# Nanobody mutations against a Pichia GSKIP domain-containing protein

The target was a GSKIP domain-containing protein from Pichia.

Target sequence: MSEVFCLKEYQFIVDNYTKLKYLEPLITKIELVKSDHSSSHLKVTWIEQVSERVFVDHEGWYVNPSEKYPTFEALAMKRSGGYHVKWGEALTERLNELDQLESD

Starting nanobody, numbered sequentially along the chain: QVQLQESGGGLVQAGGSLRLSCAASEHIPSNAYVGWFRQAPGKEREFVAAIYLSDGSTYYADSVKGRFTISRDNAKRTQYLQMSSLKPEDTAVYYCAAIEVRRGTIFVIDGVYWGQGTQVTVSS

All structures and binding outcomes here were computed from models of the complex, and none was measured.

## Trial 1: A50->R and Y59->H

With these CDR2 mutations, the nanobody was predicted to bind worse than the starting design, which remained the running best. R50 lay against target W87, as the alanine had. H59 kept the tyrosine's contact with target M77 and formed a hydrogen bond to target H84, but no longer reached W87. In CDR3, I106 lost its backbone hydrogen bond to target Y22. The new polar contact may have been poor compensation for the lost aromatic packing.

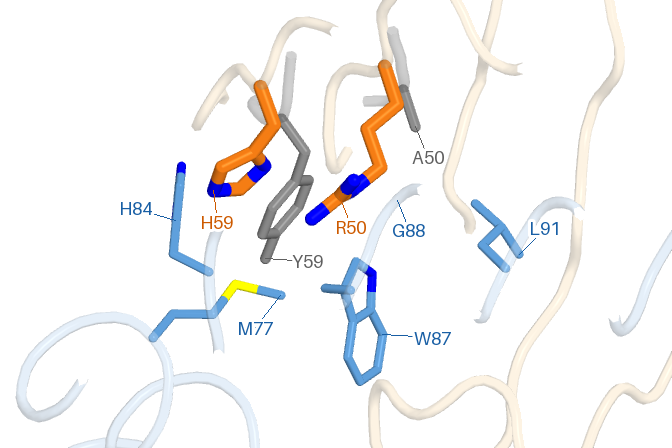
Y59->H and A50->R near target M77, H84, W87 and L91, with old side chains gray, new ones orange and target residues blue. In every panel, a dashed line is a polar contact in that particular model; the discussion ignores those that don't recur across predictions.

## Trial 2: Y59->F and G104->S

This pair was predicted to impair binding and was dropped. F59 covered target M77 and W87 just as tyrosine had. In CDR3, G104 had only grazed target E73, whereas serine rested on target T71. Contacts appeared elsewhere, including a backbone hydrogen bond from binder Y60 to target H84, while binder F107 lost touch with target Y17. These changes offered no clear explanation for the setback.

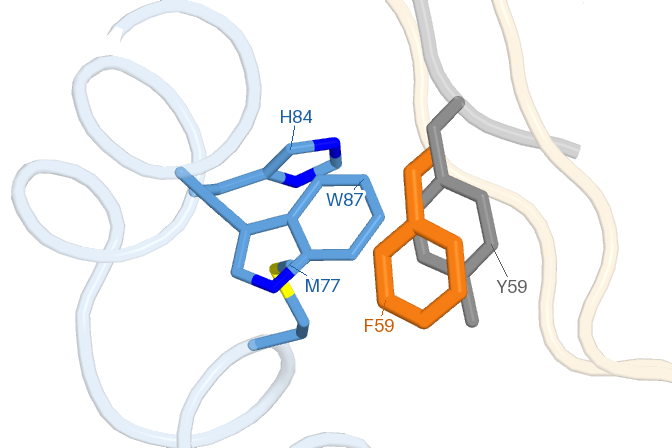
Y59->F beside target M77, H84 and W87.

## Trial 3: R102->Y and F107->L

The modelled interaction got stronger with these CDR3 mutations, and the design became the running best. Neither arginine nor tyrosine at 102 held a steady target contact. F107 had spread across target F12, I13, N16, Y17, L23 and E73, while leucine touched only N16, Y17 and L23. Binder R103 also came off target F12. A smaller hydrophobic side chain may have let the loop sit more comfortably, although the contribution of Y102 could not be separated.

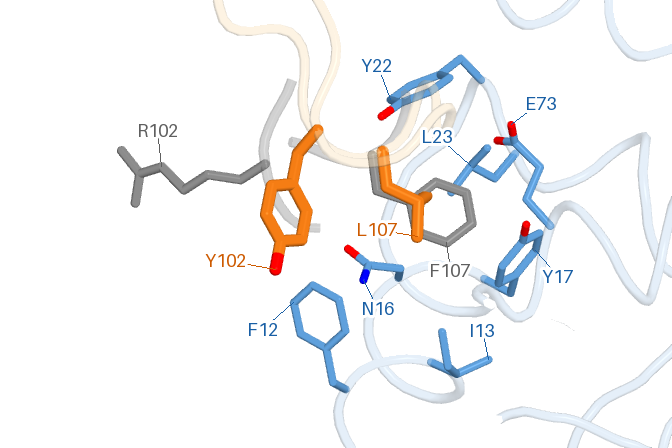
F107->L and R102->Y with target F12, I13, N16, Y17, L23 and E73.

## Trial 4: I106->T and I109->L

These CDR3 mutations were predicted to impair binding greatly and were discarded. I106 had packed against target W87, A90 and L91, with a backbone hydrogen bond to target E73. Threonine touched E73 and W87 but lost that bond and the rest of the hydrophobic patch. L109 moved from target L98 to L91, R94 and L95, and binder I99 lost its contact with L95. A shorter, polar residue at 106 probably suited this greasy surface poorly.

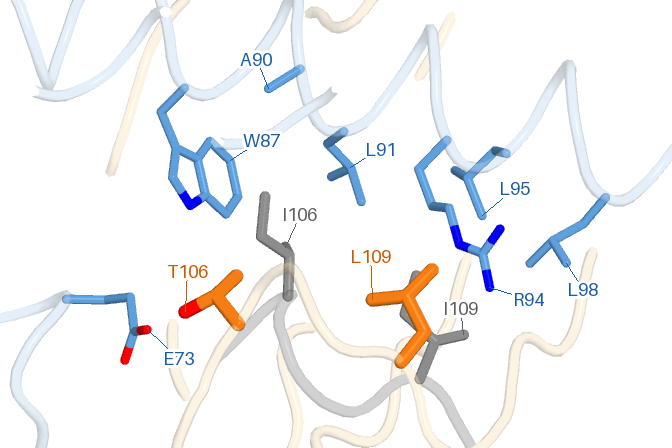
I106->T and I109->L among target E73, W87, A90, L91, R94, L95 and L98.

## Trial 5: I99->L and T105->N

The nanobody was predicted to bind much worse, so neither mutation was kept. At the base of CDR3, leucine retained the isoleucine's contact with target L95 but not with L91. T105 had hydrogen-bonded to target E73, whereas asparagine only brushed F12, N16 and E73. The backbone bond from binder I106 to E73 also disappeared, suggesting that the loop was less securely seated.

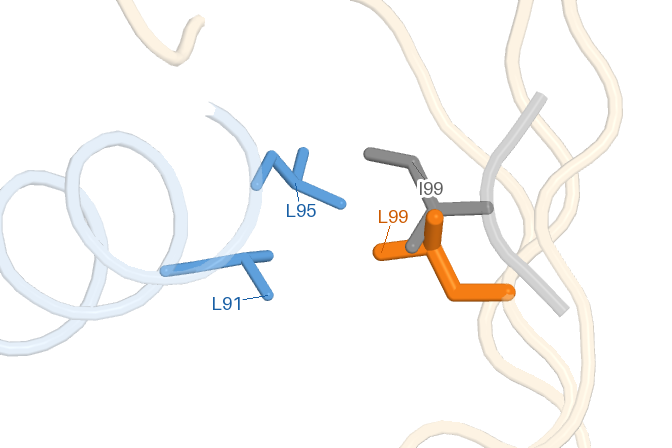
I99->L next to target L91 and L95.

## Trial 6: I99->F and I109->L

This combination weakened the modelled interaction and was set aside. F99 reached the same target leucines as I99, L91 and L95. I109 had rested on target L98, but L109 made only glancing contact with R94 and L98. The salt bridge from framework R45 to target D99 was lost, along with the hydrogen bond from binder T105 to target E73. The altered side-chain shapes may have nudged these polar partners apart.

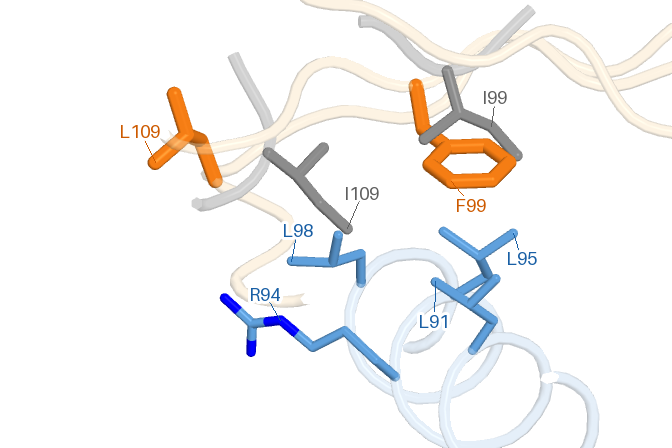
I109->L and I99->F facing target L91, R94, L95 and L98.

## Trial 7: T105->L and I109->A

These mutations were predicted to improve binding and joined Y102 and L107 in the running best. L105 gave up the threonine's hydrogen bond to target E73 and packed against F12, T71 and E73. A109 traded side-chain contact with target L98 for a backbone hydrogen bond to R94.

The binder also shifted on the target. Y102 now met target F12 and the L107 backbone bonded to target E73, while binder Y33 left target W87 and binder I99 left target L91. More hydrophobic surface at 105 and less bulk at 109 plausibly allowed a better fit together.

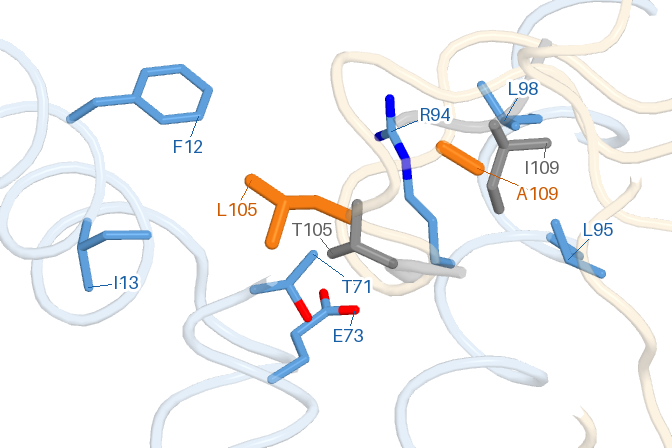
T105->L and I109->A with target F12, T71, E73, R94 and L98.

## Trial 8: Y59->P and R103->T

The modelled interaction became far weaker, and the running best stood. P59 still touched target M77 and W87, though proline can strain a β-strand. In CDR3, T103 lay on target F12 but could not replace the arginine's salt bridge to target E9. The binder moved, with L105 leaving target F12 and T71 and I106 losing its backbone bond to target E73. Either mutation could have unsettled the loop.

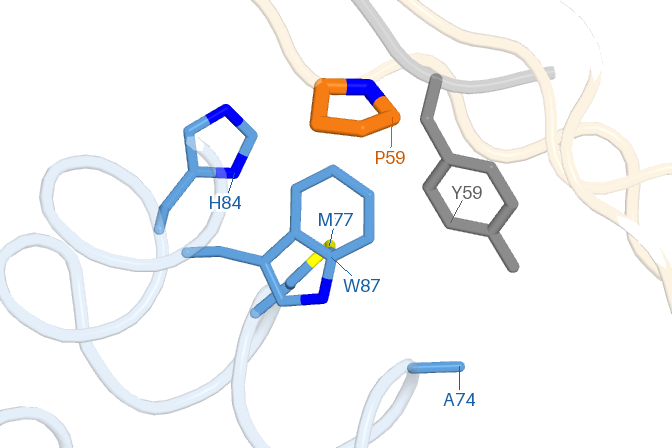
Y59->P near target A74, M77, H84 and W87.

## Trial 9: L105->Y and V112->M

With this pair the nanobody was predicted to bind far worse, and it was not carried forward. Y105 kept the leucine's contacts with target F12, T71 and E73, extended to I13 and F72, and hydrogen-bonded to target W61 and the F72 backbone. M112, late in CDR3, covered target L95 and L98 as valine had. The contacts alone did not explain the result, although crowding by either larger side chain was possible.

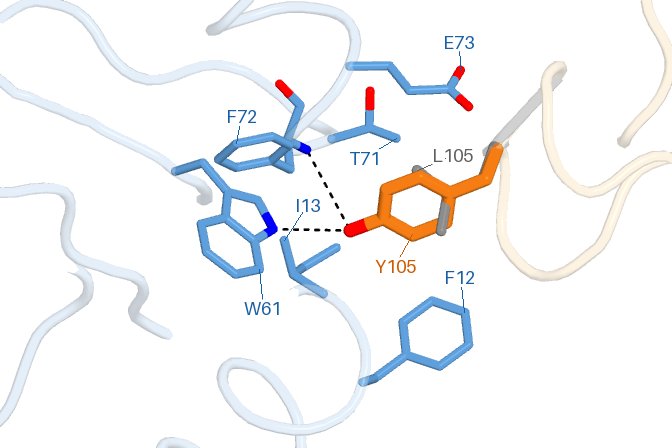
L105->Y among target F12, I13, W61, T71, F72 and E73.

## Trial 10: R103->Q and L105->F

These mutations were predicted to impair binding, leaving the running best unchanged. Neutral Q103 lost the salt bridge and only skimmed target E9 and T71. F105 reached beyond the leucine's footprint to target I13, W61 and F72. As with tyrosine, wider contact at 105 came without a predicted gain, though here the missing charge pair could have been responsible.

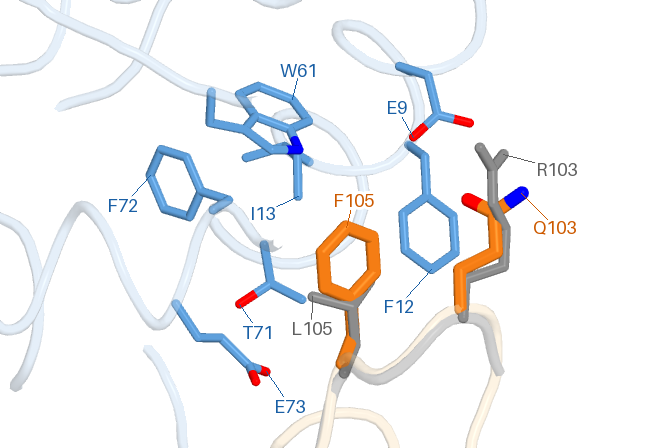
L105->F and R103->Q with target E9, F12, I13, W61, T71, F72 and E73.

## Trial 11: Y102->A and L107->F

The nanobody was predicted to bind much worse, and both mutations were rejected. In the running best, Y102 lay on target F12, and L107 sat among target L23, E73, W87, A90 and L91, with backbone hydrogen bonds to Y22 and E73. The mutant could not be placed reliably on the target, so its contacts were unknown. Phenylalanine had been accommodated in the starting design but may have been too large for the site that leucine now occupied.

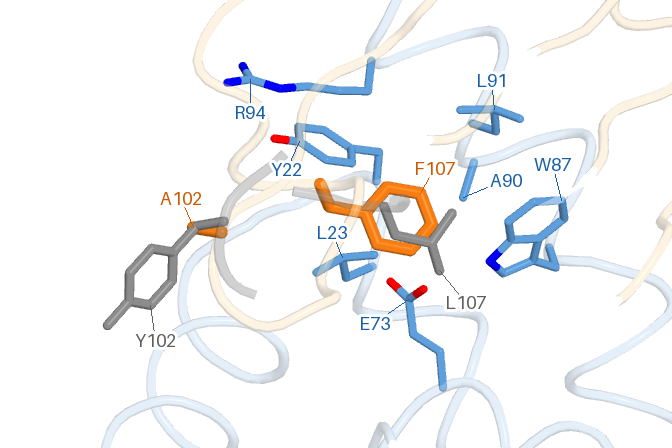
L107->F and Y102->A with target Y22, L23, E73, W87, A90 and L91.

## Trial 12: L105->R and A109->S

Predicted binding was sharply impaired, so the pair was dropped. R105 stayed on target F12 but turned from T71 and E73 toward L20 and N16, hydrogen-bonding to N16. S109 had no lasting target contact, losing the alanine's backbone bond to target R94. The binder shifted, I106 lost its bond to target E73, and both I106 and framework F47 left target W87. The new hydrogen bond apparently did not make up for these losses.

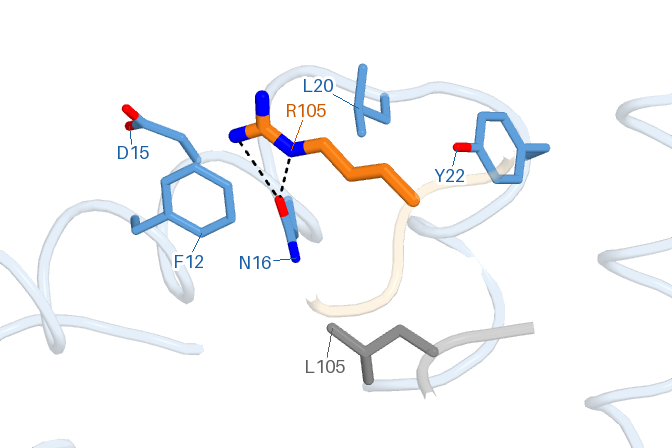
L105->R near target F12, D15, N16, L20 and Y22, with the old binder laid onto the new pose.

## Trial 13: V101->A and D110->R

With these CDR3 mutations the nanobody was predicted to bind better, and both entered the running best. Position 101 had no steady target contact before or after, and arginine at 110 only grazed target L98, as aspartate had. Direct contacts therefore did not explain the gain. A change in the loop's preferred shape was one possibility, and a more positive charge facing an acidic target was another.

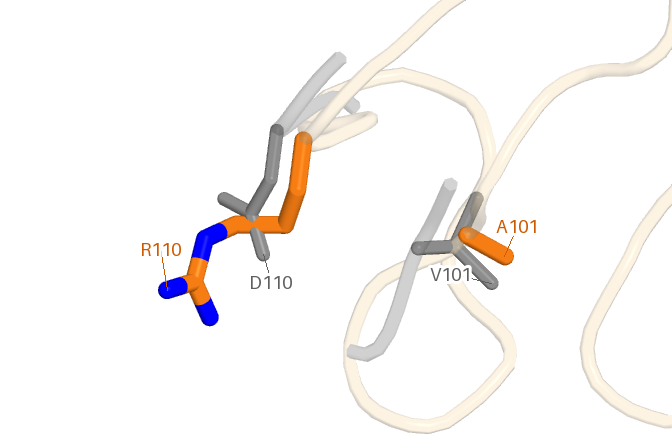
D110->R and V101->A, with no target residue close enough to be drawn.

## Trial 14: Y102->A and R103->N

The modelled interaction got weaker, and the running best was retained. Y102 and R103 had both packed against target F12, and R103 had paired with target E9. Alanine made no persistent contact, and asparagine only brushed target T71. Framework K65 gained a hydrogen bond to target H84, but this apparently did not offset uncovering F12 and losing the salt bridge.

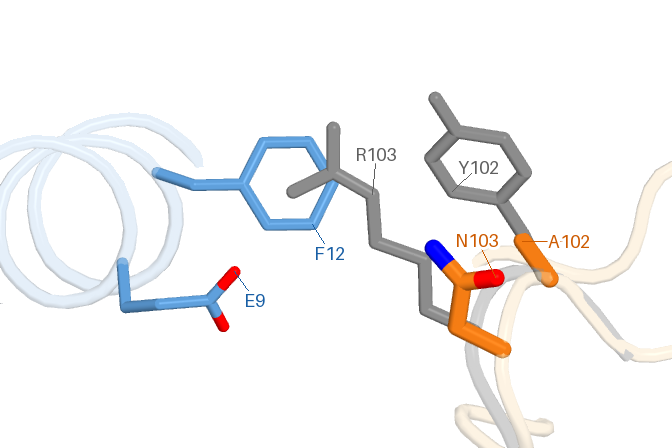
R103->N and Y102->A beside target E9 and F12.

## Trial 15: Y102->N and L105->V

This pair was predicted to impair binding severely and was not kept. N102 still touched target F12, though a small amide offers an aromatic ring less nonpolar surface than tyrosine does. V105 kept target F12 and E73 but fell short of T71, while binder V108 gained contact with target N16. Thinner packing around F12 and T71 was a plausible cause.

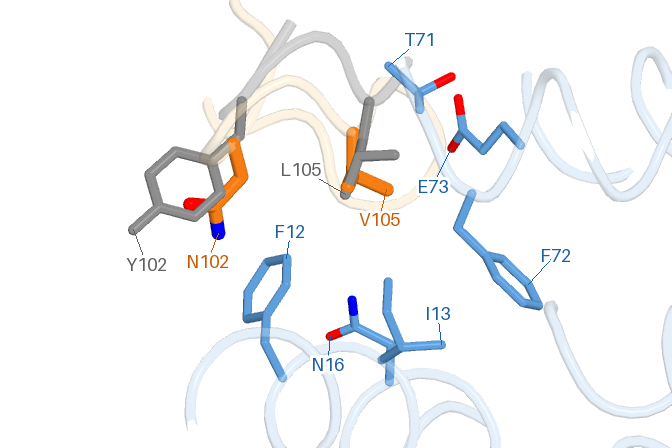
L105->V and Y102->N near target F12, I13, N16, T71 and E73.

## Trial 16: Y33->F and Y59->S

The nanobody was predicted to bind worse, so both tyrosines stayed. In CDR1, Y33 had lightly touched target E73, and phenylalanine, lacking the hydroxyl, made no stable contact. S59 kept target W87 but lost M77. Serine was probably too small to cover this hydrophobic patch, though the change at 33 may also have mattered.

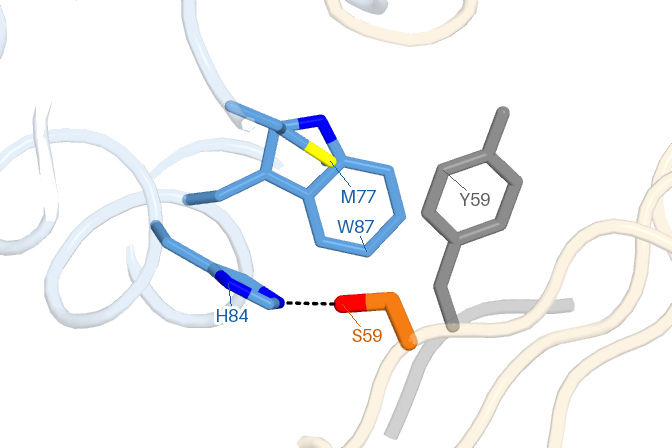
Y59->S beside target M77, H84 and W87.

## Trial 17: Y102->R and G104->L

These mutations made the modelled interaction much weaker and were discarded. Restoring arginine at 102 removed that position's contact with target F12. G104 had only skirted target T71 and E73, whereas L104 packed against T71 and binder L105 lost its own contact there. Since serine at 104 had also met T71 in a losing design, the loop may have needed glycine's small size or flexibility.

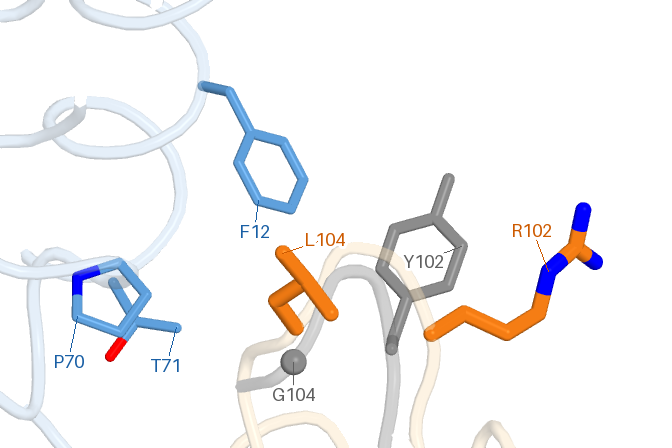
G104->L and Y102->R with target F12, P70 and T71.

## Trial 18: L107->F and V108->N

Binding was predicted to be far worse, and the running best held. F107 touched target Y22 and L91 and formed a backbone bond to R94. It lost the leucine's backbone bonds to Y22 and E73, as well as its packing on L23, E73, W87 and A90. V108 had loosely bordered the target surface around N16, L20 and Y22, but asparagine only grazed R94. The ring again seemed a poor fit for the remodelled loop, although N108 could have shared the blame.

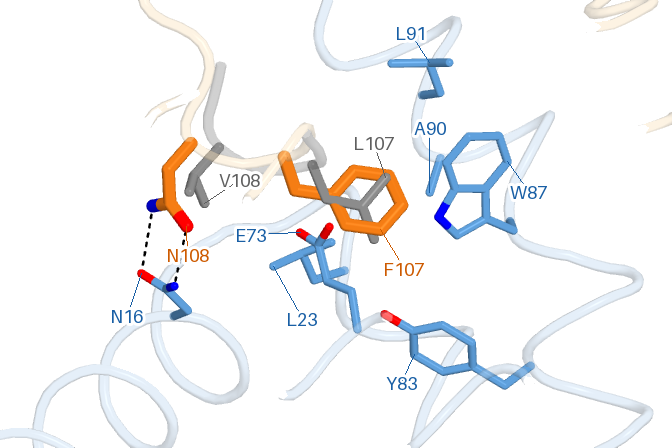
L107->F and V108->N among target N16, L23, E73, W87, A90 and L91.

## Trial 19: Y59->R and L107->V

This pair was predicted to impair binding greatly and was rejected. R59 kept contact with target M77 and W87. V107 lay against target N16, L20 and L23, having lost the backbone bonds to Y22 and E73 and the packing on W87, A90 and L91. Binder Y33 gained a hydrogen bond to target E73, but L105 left target T71 and V112 left target L98. The short, β-branched valine probably could not fill the leucine's site.

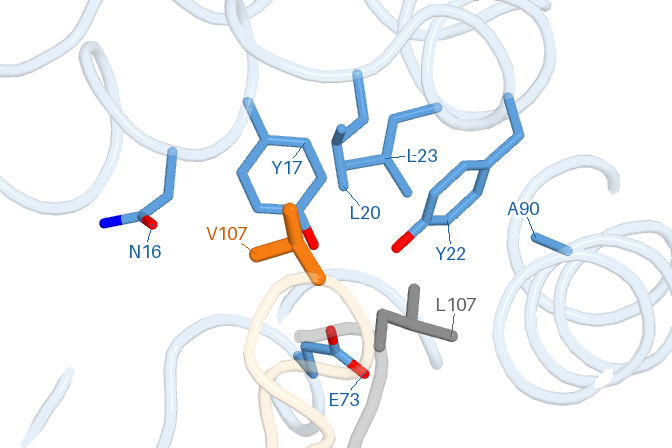
L107->V with target N16, Y17, L20, Y22, L23, E73 and A90.

## The best design and what the target favors

The best design came from trial 13 and carried V101->A, R102->Y, T105->L, F107->L, I109->A and D110->R. It was predicted to bind far better than the starting nanobody, with a confidently modelled interface.

Final sequence: QVQLQESGGGLVQAGGSLRLSCAASEHIPSNAYVGWFRQAPGKEREFVAAIYLSDGSTYYADSVKGRFTISRDNAKRTQYLQMSSLKPEDTAVYYCAAIEAYRGLILVARGVYWGQGTQVTVSS

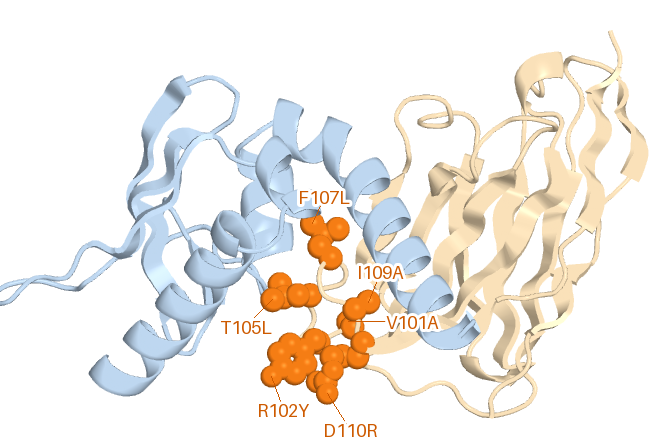
The final complex, with the target pale blue, the binder pale orange and side chains that differ from the start shown as orange spheres.

Because mutations came in pairs, preferences at single positions remained inferences. The predictions favored a CDR3 centered on medium-sized aliphatic side chains, with L105 against target F12, T71 and E73, I106 against target W87 and L91, and L107 among target L23, W87, A90 and L91. Backbone hydrogen bonds accompanied this packing, from I106 and L107 to target E73, from L107 to target Y22, and from the small A109 to target R94.

Around that core, the models favored an aromatic Y102 on target F12, a positive R103 opposite target E9, glycine at 104, and Y59 over target M77 and W87. The binder's hydrophobic F37, F47, I99, V112 and W114 covered the target helix from W87 to L98, with W114 also hydrogen-bonding to target D99. A101 and R110 were favored together without a clear structural reason.

The predictions argued against shortening 105, 106 or 107, putting aromatic rings at 105 or 107 in the remodelled loop, making 105 or 106 polar in place of leucine or isoleucine, and removing the charge at 103. Extra contacts alone were a poor guide, and designs that lost the backbone bonds to target E73 were consistently predicted to bind far worse.